# Designing a nanobody against a PTS transporter subunit

The target was the PTS mannose/fructose/sorbose transporter subunit IIB from Gemmatimonadota.

Target sequence: MSIDLVRVDERLIHGQVVVGWGERLRPQRYVVADDELAGSAWEQELYALAAPPDAEVAFVPVSEARARLAEWRADDRVTFVLLRSVEALCALAEGGGLDGLTVNLGGLHAGEGRREHLPYLHLSPRDEAALDALAAAGVGLEARDLPTSRGVPWREPTPDAGAGAPPPPRGGDGA

Starting nanobody, numbered sequentially along the chain: EVQLVESGGGLVQAGGSLRLSCVASGIIGSDDLMAWYRQPPGNERDWVATIIPSVTLYADSVKGRFTVSRDNAKNTLYLQMNSLEPEDTATYYCWDFENNIWGQGTLVTVSS

Modelled complex:
């Protein structure tokens, strides 16, 4: 499989990615899919300095990354795809390009409206609903900060997709 | 207080199309996460689609046939259903995550 890591991580290219995951998986290509960063040459330069000098680093809008997923999955280059947010992950997953992959929920820090799910993973209730929708759409989801850490599946497997949604209230006939 | 009202259901022959509407009354956010669910007769609720402000995700069984859209000016969520099959027969419900409310549902019957 030529896309070896799809990871949501607010810090994008940093030590856990480069040293933790990168030394284990030896990526030839880092793709950062982020609309704001794709237009910011100075920020791109800062992130590129954190990557290994012999790896290709690309910064693209999320829509371009979505269009190129099939290309990256088919070639022989070990590729990391990095995303800053759950919303960006949803945009990348639209159209089914992540089918058969397990996405790594690697790091979202504490902030207003977010609750601690794990020490490295803080999610708003809206993030949780979006992740439930992704899981229901067939995207594998696992929280894992480092490859040596135990992976934590997004919610225990349940018989019903969308497990966070309450049942509909009882309606009248014909509803 | 917010209410959701689905409409547009009815009897249709296989291969046909229907457009469902979910009209919200009251205050509802233009960027709310919203979804369509369906409950086939005698079966459990199935997820159909979820709209997040920038994207829509679909269940495999409806991909390519169903399309969700939102008209914020009319405070309405739509489900366009094309190439309908008898297996699509169900009561269709609209759900708004932010307010945690469901509509009362609209029945779609697809005859073979």
């Amino acid at each position: 499989m030529s896309i070896d890591l799809v990871r949501v991580d607010e810090r994008l290219i940093h030590g856990q990615v480069v040293v933790g995951w990168g030394e284990r998986l030896r990526p030839q290509r880092y793709v950062v899919a982020d609309d704001e960063l794709a237009g910011s040459a100075w920020e791109q330069e800062l992130y590129a300095l954190a990557a290994p000098p012999d790896a290709e680093v690309a910064f693209v809008p999320v829509s371009e990354a979505r269009a190129r997923l099939a290309e990256w999955r088919a070639d022989d280059r070990v590729t990391f795809v990095l995303l800053r947010s759950v919303e960006a992950l949803c945009a990348l997953a639209e159209g089914g390009g992540l089918d058969g992959l397990t996405v790594n929920l690697g790091g979202l820090h504490a902030g207003e409206g977010r609750r601690e799910h794990l020490p490295y993973l803080h999610l708003s209730p809206r993030d949780e609903a979006a992740l439930d929708a992704l899981a229901a759409a067939g995207v594998g989801l696992e929280a894992r900060d480092l490859p040596t850490s135990r992976g934590v599946p997004w919610r225990e497997p349940t018989p019903d997709a969308g497990a966070g949604a309450p049942p509909p209230p009882r309606g009248g006939d014909g509803a | 207080e917010v209410q959701l009202v689905e409409s547009g259901g009815g009897l249709v022959q296989a291969g046909g199309s229907l457009r469902l509407s979910c009209v919200a009354s009251g205050i509802i956010g233009s960027d709310d996460l919203m979804a369509w669910y369906r409950q086939p007769p005698g079966n459990e609720r199935d997820w159909v689609a979820t709209i997040i402000p920038s994207v829509t995700l679909y269940a495999d069984s409806v991909k390519g046939r169903f399309t969700v859209s939102r008209d914020n000016a009319k405070n309405t969520l739509y489900l366009q259903m094309n190439s309908l099959e008898p297996e699509d027969t169900a009561t269709y419900y609209c759900w708004d995550f932010e307010n945690n409310i469901w509509g009362q549902g609209t029945l779609v019957t697809v005859s073979s």

All structures and binding effects described here are computed predictions, and none has been tested by experiment.

## CDR3 and CDR2 against the target's helices

The first round made the mutation Glu98→Gln in the binder's CDR3, where the glutamate formed a salt bridge with the target's Arg126. Predicted binding resembled that of the parent sequence, meaning the best design so far, and Glu98 stayed. The glutamine had no steady contact with the target, while the binder's Thr56 gained a hydrogen bond to target Glu94. Either the salt bridge contributed little, or the new bond may have offset its loss.

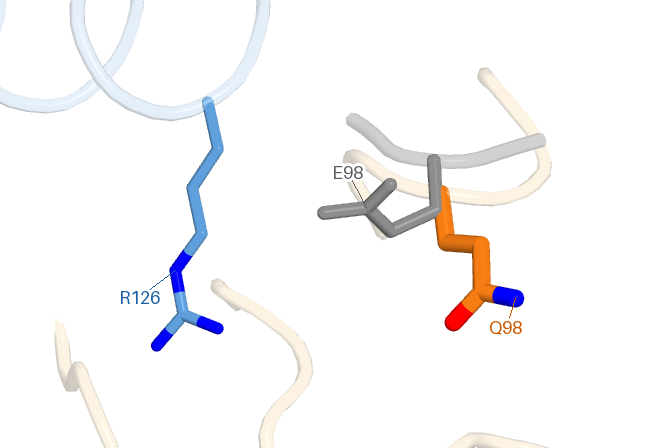
Glu98→Gln beside target Arg126, with the old side chain in gray, the new one in orange and the target in blue. Each close-up shows one of several predicted models, with close polar atoms joined by dashes; a bond that most other predictions lack is treated as absent in the text.

Next came Val55→Ile in CDR2, at a valine that rested against the target's Cys90, Ala91 and Glu94. Predicted affinity was reduced, and the valine was kept. The variant could not be placed on the target with confidence, so its contacts are unknown. Isoleucine is only one carbon larger, which suggests that this spot had little room to spare.

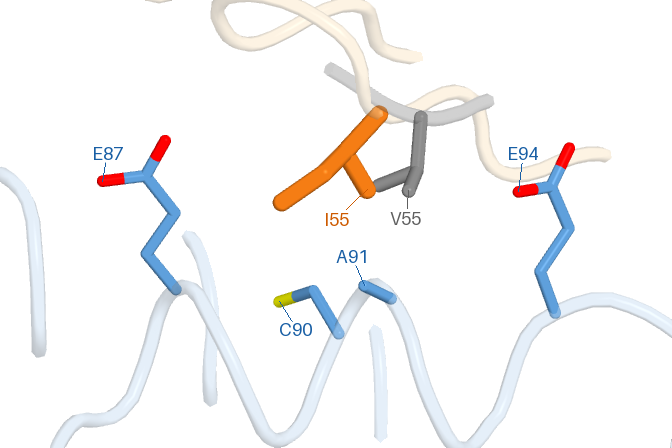
Val55→Ile with target residues Glu87, Cys90, Ala91 and Glu94.

Val55→Tyr put an aromatic ring at the same position, in place of the valine touching target Cys90, Ala91 and Glu94. The mutant's modeled binding was diminished, and it was set aside. Again no reliable binding geometry emerged. A tyrosine may be too bulky to sit so close to the end of the target helix.

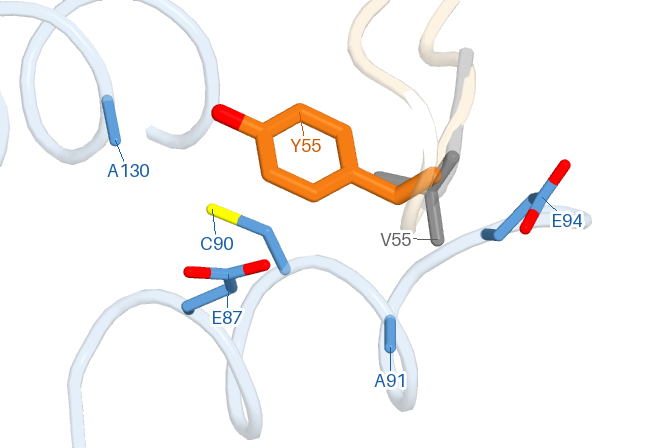
Val55→Tyr with target residues Glu87, Cys90, Ala91, Glu94 and Ala130.

Back in CDR3, Phe97→Val replaced a ring that lay across the target's Pro125, Arg126 and Ala129. Following this mutation, the complex was predicted to be far more stable, and the variant became the parent sequence.

Val97 touched only Ala129, but packing changed elsewhere. The binder's Leu33 reached target Ala130, its Ile52 traded target Ala130 for Glu87, and its Leu57 met target Cys90. The backbone hydrogen bond from binder Thr56 to target Glu94 was lost. The phenylalanine may have acted as a wedge, with its removal letting neighboring side chains settle against the helices.

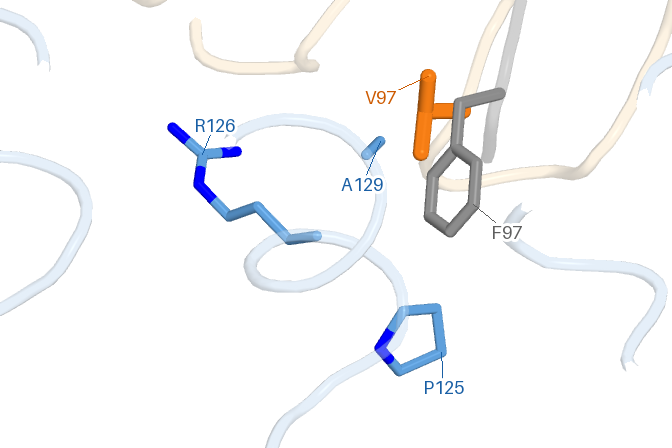
Phe97→Val with target residues Pro125, Arg126 and Ala129.

## The flanks of CDR2

Tyr58→Val changed a binder residue that only grazed the target's Ala137. Against the parent sequence, the variant was predicted to bind far more weakly, so Tyr58 remained. The valine grazed Ala137 too, and the contacts do not explain the drop. One possibility is that the tyrosine supports the nanobody's own structure next to Leu57.

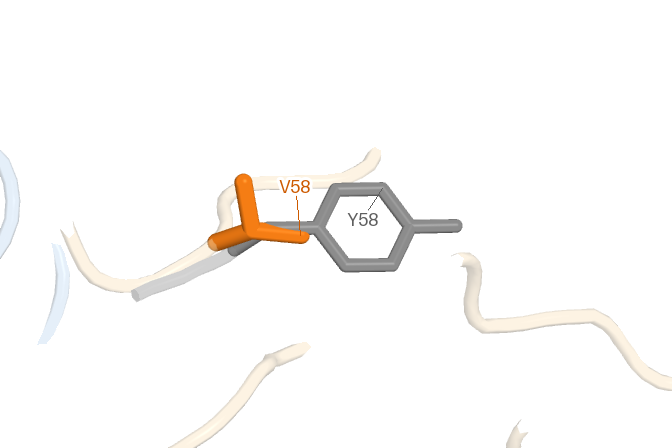
Tyr58→Val in the binder, with no target residue near enough to be drawn.

Thr50→Ser removed a methyl group from a binder residue seated against target Ala133. This produced much looser predicted binding and was not carried forward. The modeling gave no trustworthy arrangement of the complex. Serine keeps threonine's hydroxyl, so the methyl group probably mattered, either for covering the alanine or for steadying the binder's strand.

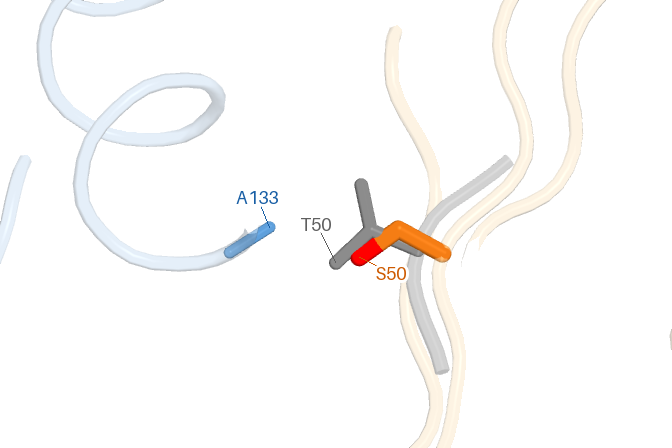
Thr50→Ser laid onto the parent sequence's pose, with target Ala133.

The binder's Leu57 lay against the target's Cys90, Ala133 and Leu134, and the next round tried Leu57→Ile. Computed binding trailed far behind that of the parent sequence, which kept its leucine. Ile57 still touched Cys90 and Leu134 but lost Ala133. The two side chains are the same size, but isoleucine branches nearer the backbone, a shape that seems less able to span both target helices.

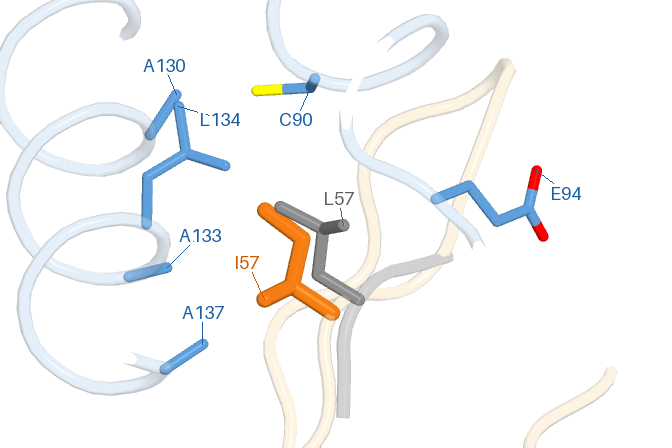
Leu57→Ile with target residues Cys90, Glu94, Ala130, Ala133, Leu134 and Ala137.

## Around the target's Arg126

In CDR1, Asp31→Phe altered a residue that made a backbone hydrogen bond to target Arg126. Predicted affinity fell sharply, and Asp31 was retained. No dependable pose was found for the variant. A backbone bond can in principle survive a change of side chain, so the cost may have come from losing a negative charge near the arginine or from reshaping the loop.

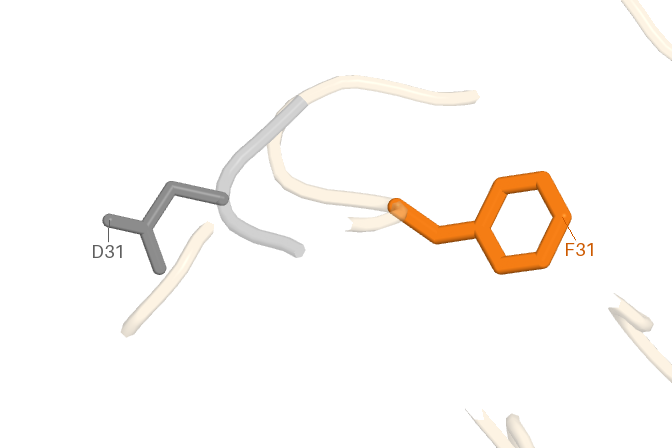
Asp31→Phe laid onto the parent sequence's pose, with no target residue near enough to be drawn.

Val97→Lys put a long, positive side chain where the binder's valine touched target Ala129. The mutant's modeled binding was greatly diminished, and the valine stayed. Its placement on the target was too uncertain to read contacts from. Lysine plausibly brought back the crowding suspected with phenylalanine, while adding a like charge near target Arg126.

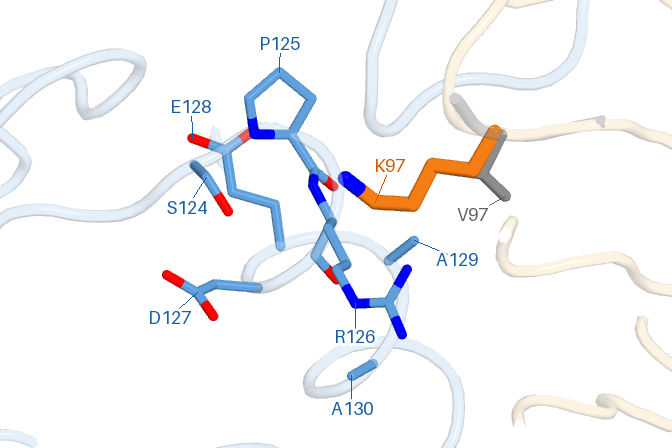
Val97→Lys laid onto the parent sequence's pose, with target residues Ser124 through Ala130.

Pro53→Gly removed a rigid CDR2 ring that leaned on target Arg126. The resulting complex was predicted to be more stable, and Gly53 joined Val97 in the parent sequence. The glycine hardly reached Arg126, but binder Thr56 recovered its backbone hydrogen bond to target Glu94 and added another hydrogen bond to the same residue. Glycine allows backbone angles that proline forbids, which may have let the loop line up better with the glutamate.

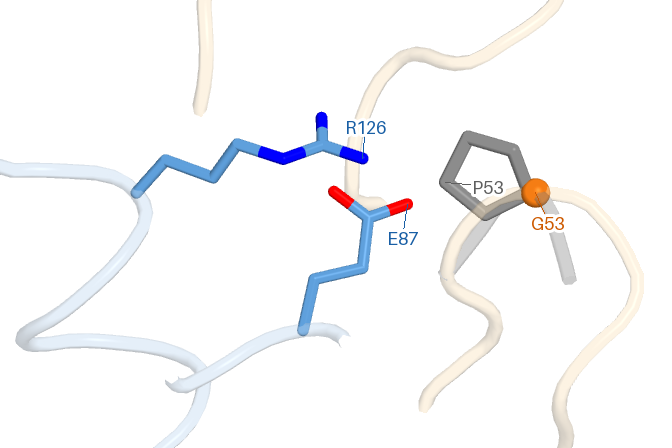
Pro53→Gly with target residues Glu87 and Arg126.

## CDR2 over the target's Cys90 and Ala133

Thr50→Ser was then tried in the Gly53 background, where the binder's threonine still sat on target Ala133. The variant was predicted to bind far more weakly than the parent sequence and was dropped. This time there was a pose to examine: Ser50 made only glancing contact with Ala133, and the binder had shifted. That supports the idea that the threonine's methyl group helps seat the nanobody on this helix.

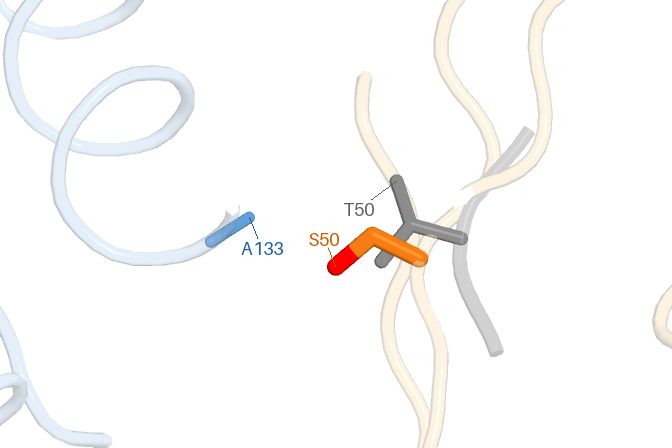
Thr50→Ser with target Ala133.

Leu57→Glu introduced a negative charge where the binder's leucine contacted target Cys90 and Leu134. Compared with the parent sequence, it gave much looser computed binding, so Leu57 stayed. The variant had no well-defined position on the target. A carboxylate is costly to bury against nonpolar side chains, and the target's nearby Glu94 may also have repelled it.

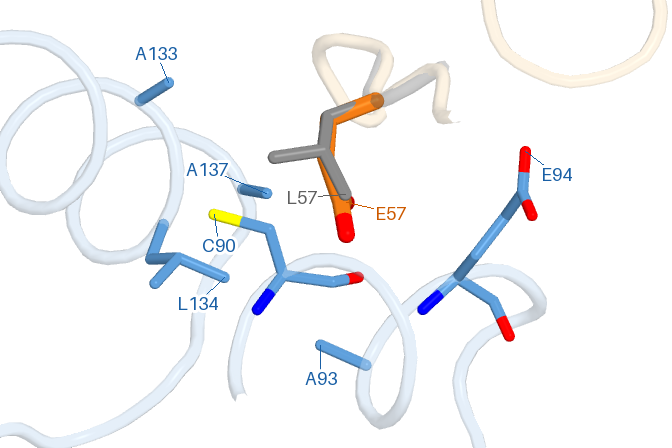
Leu57→Glu laid onto the parent sequence's pose, with target residues including Cys90, Glu94, Ala133 and Leu134.

Val55→Lys placed a positive charge at the binder position that touched target Cys90, Ala91 and Glu94. Predicted binding fell well short of the parent sequence's, and the mutation was discarded. With no credible pose, there was no evidence of a salt bridge to Glu94. Isoleucine, tyrosine and lysine are all larger than valine, so a tight limit on size would account for all three results, with the charge perhaps adding a further penalty.

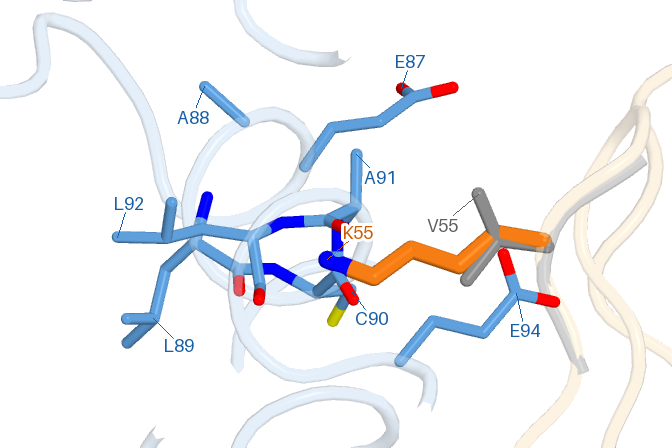
Val55→Lys laid onto the parent sequence's pose, with target residues including Glu87, Cys90, Ala91 and Glu94.

## Facing the target's Ala129 and Glu94

Val97→Asn swapped the CDR3 valine resting on target Ala129 for a polar residue of similar size. Predicted affinity improved, and the parent sequence now carried Asn97 along with Gly53. The asparagine kept the contact with Ala129, while binder Glu98 stopped packing against target Arg126 but retained its salt bridge.

These contacts do not readily explain the gain. A compact, neutral amide may suit a spot next to charged target residues, since it avoids both the bulk of phenylalanine and the charge of lysine while being easier to solvate than valine.

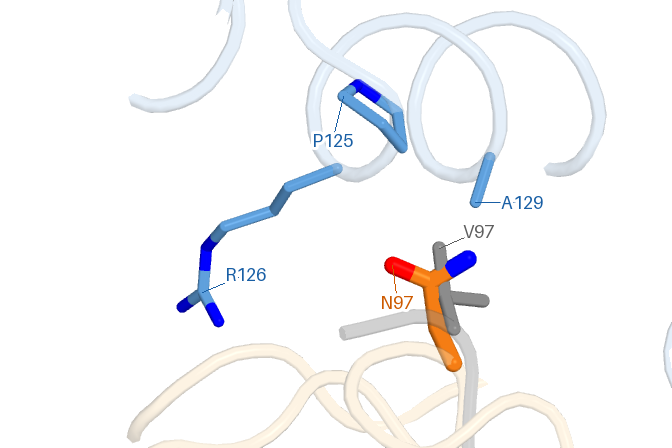
Val97→Asn with target residues Pro125, Arg126 and Ala129.

Thr56→Asn changed the CDR2 residue that held target Glu94 through both backbone and side-chain hydrogen bonds. The mutant's modeled binding was essentially preserved, and Thr56 stayed. Asn56 kept only the backbone bond. Elsewhere, binder Tyr93 met target Pro168, and binder Trp102 touched target Ala165 and hydrogen-bonded to the backbone of target Pro166. The threonine's extra bond may have been dispensable, or these contacts with the target's tail may have compensated.

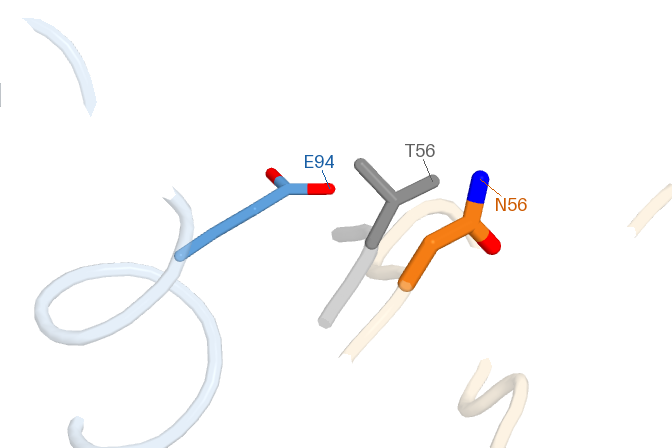
Thr56→Asn with target Glu94.

In CDR1, Leu33→Ile reshaped a side chain lying along the target's Arg126, Ala129 and Ala130. The complex was predicted to be far less stable, and the leucine was kept. Ile33 touched the same residues, but other contacts disappeared: binder Trp47 with target Ala133, binder Ile52 with target Glu87, and binder Leu57 with target Cys90. Moving the branch point probably nudged the binder enough to loosen packing across the interface.

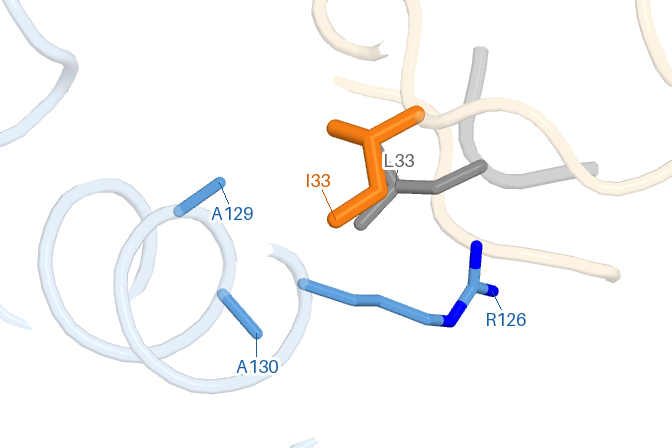
Leu33→Ile with target residues Arg126, Ala129 and Ala130.

## The whole interface

The best design carried Pro53→Gly and Phe97→Asn. It was predicted to bind far better than the starting nanobody, and its interface was modeled with confidence.

Final sequence: EVQLVESGGGLVQAGGSLRLSCVASGIIGSDDLMAWYRQPPGNERDWVATIIGSVTLYADSVKGRFTVSRDNAKNTLYLQMNSLEPEDTATYYCWDNENNIWGQGTLVTVSS

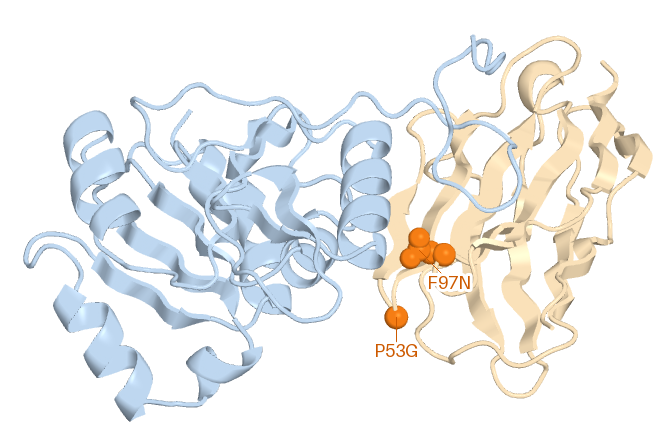
The final complex, with the target in pale blue, the binder in pale orange and the side chains that differ from the start as orange spheres.

The predictions favor a closely fitted, largely nonpolar surface over two target helices. The binder's Leu33, Trp47, Thr50 and Trp95 cover the alanine-rich face from target Ala129 to Ala137. Its Ile52 and Leu57 bridge from that helix to target Cys90, where its Val55 also sits. Exact shape appears to matter, with leucine preferred at binder positions 33 and 57, threonine at 50 and valine at 55, even over close relatives.

Around this core, the models favor a flexible glycine at binder position 53 and a small, uncharged residue at 97, where asparagine did best. The binder's Asp31 and Glu98 engage target Arg126, and its Thr56 bonds to target Glu94, although positions 56 and 98 each tolerated an amide. The predictions argue against extra bulk at 55 or 97, lysine at either, glutamate at 57 and phenylalanine at 31. They also favor keeping the binder's Tyr58, despite how little of the target it touches.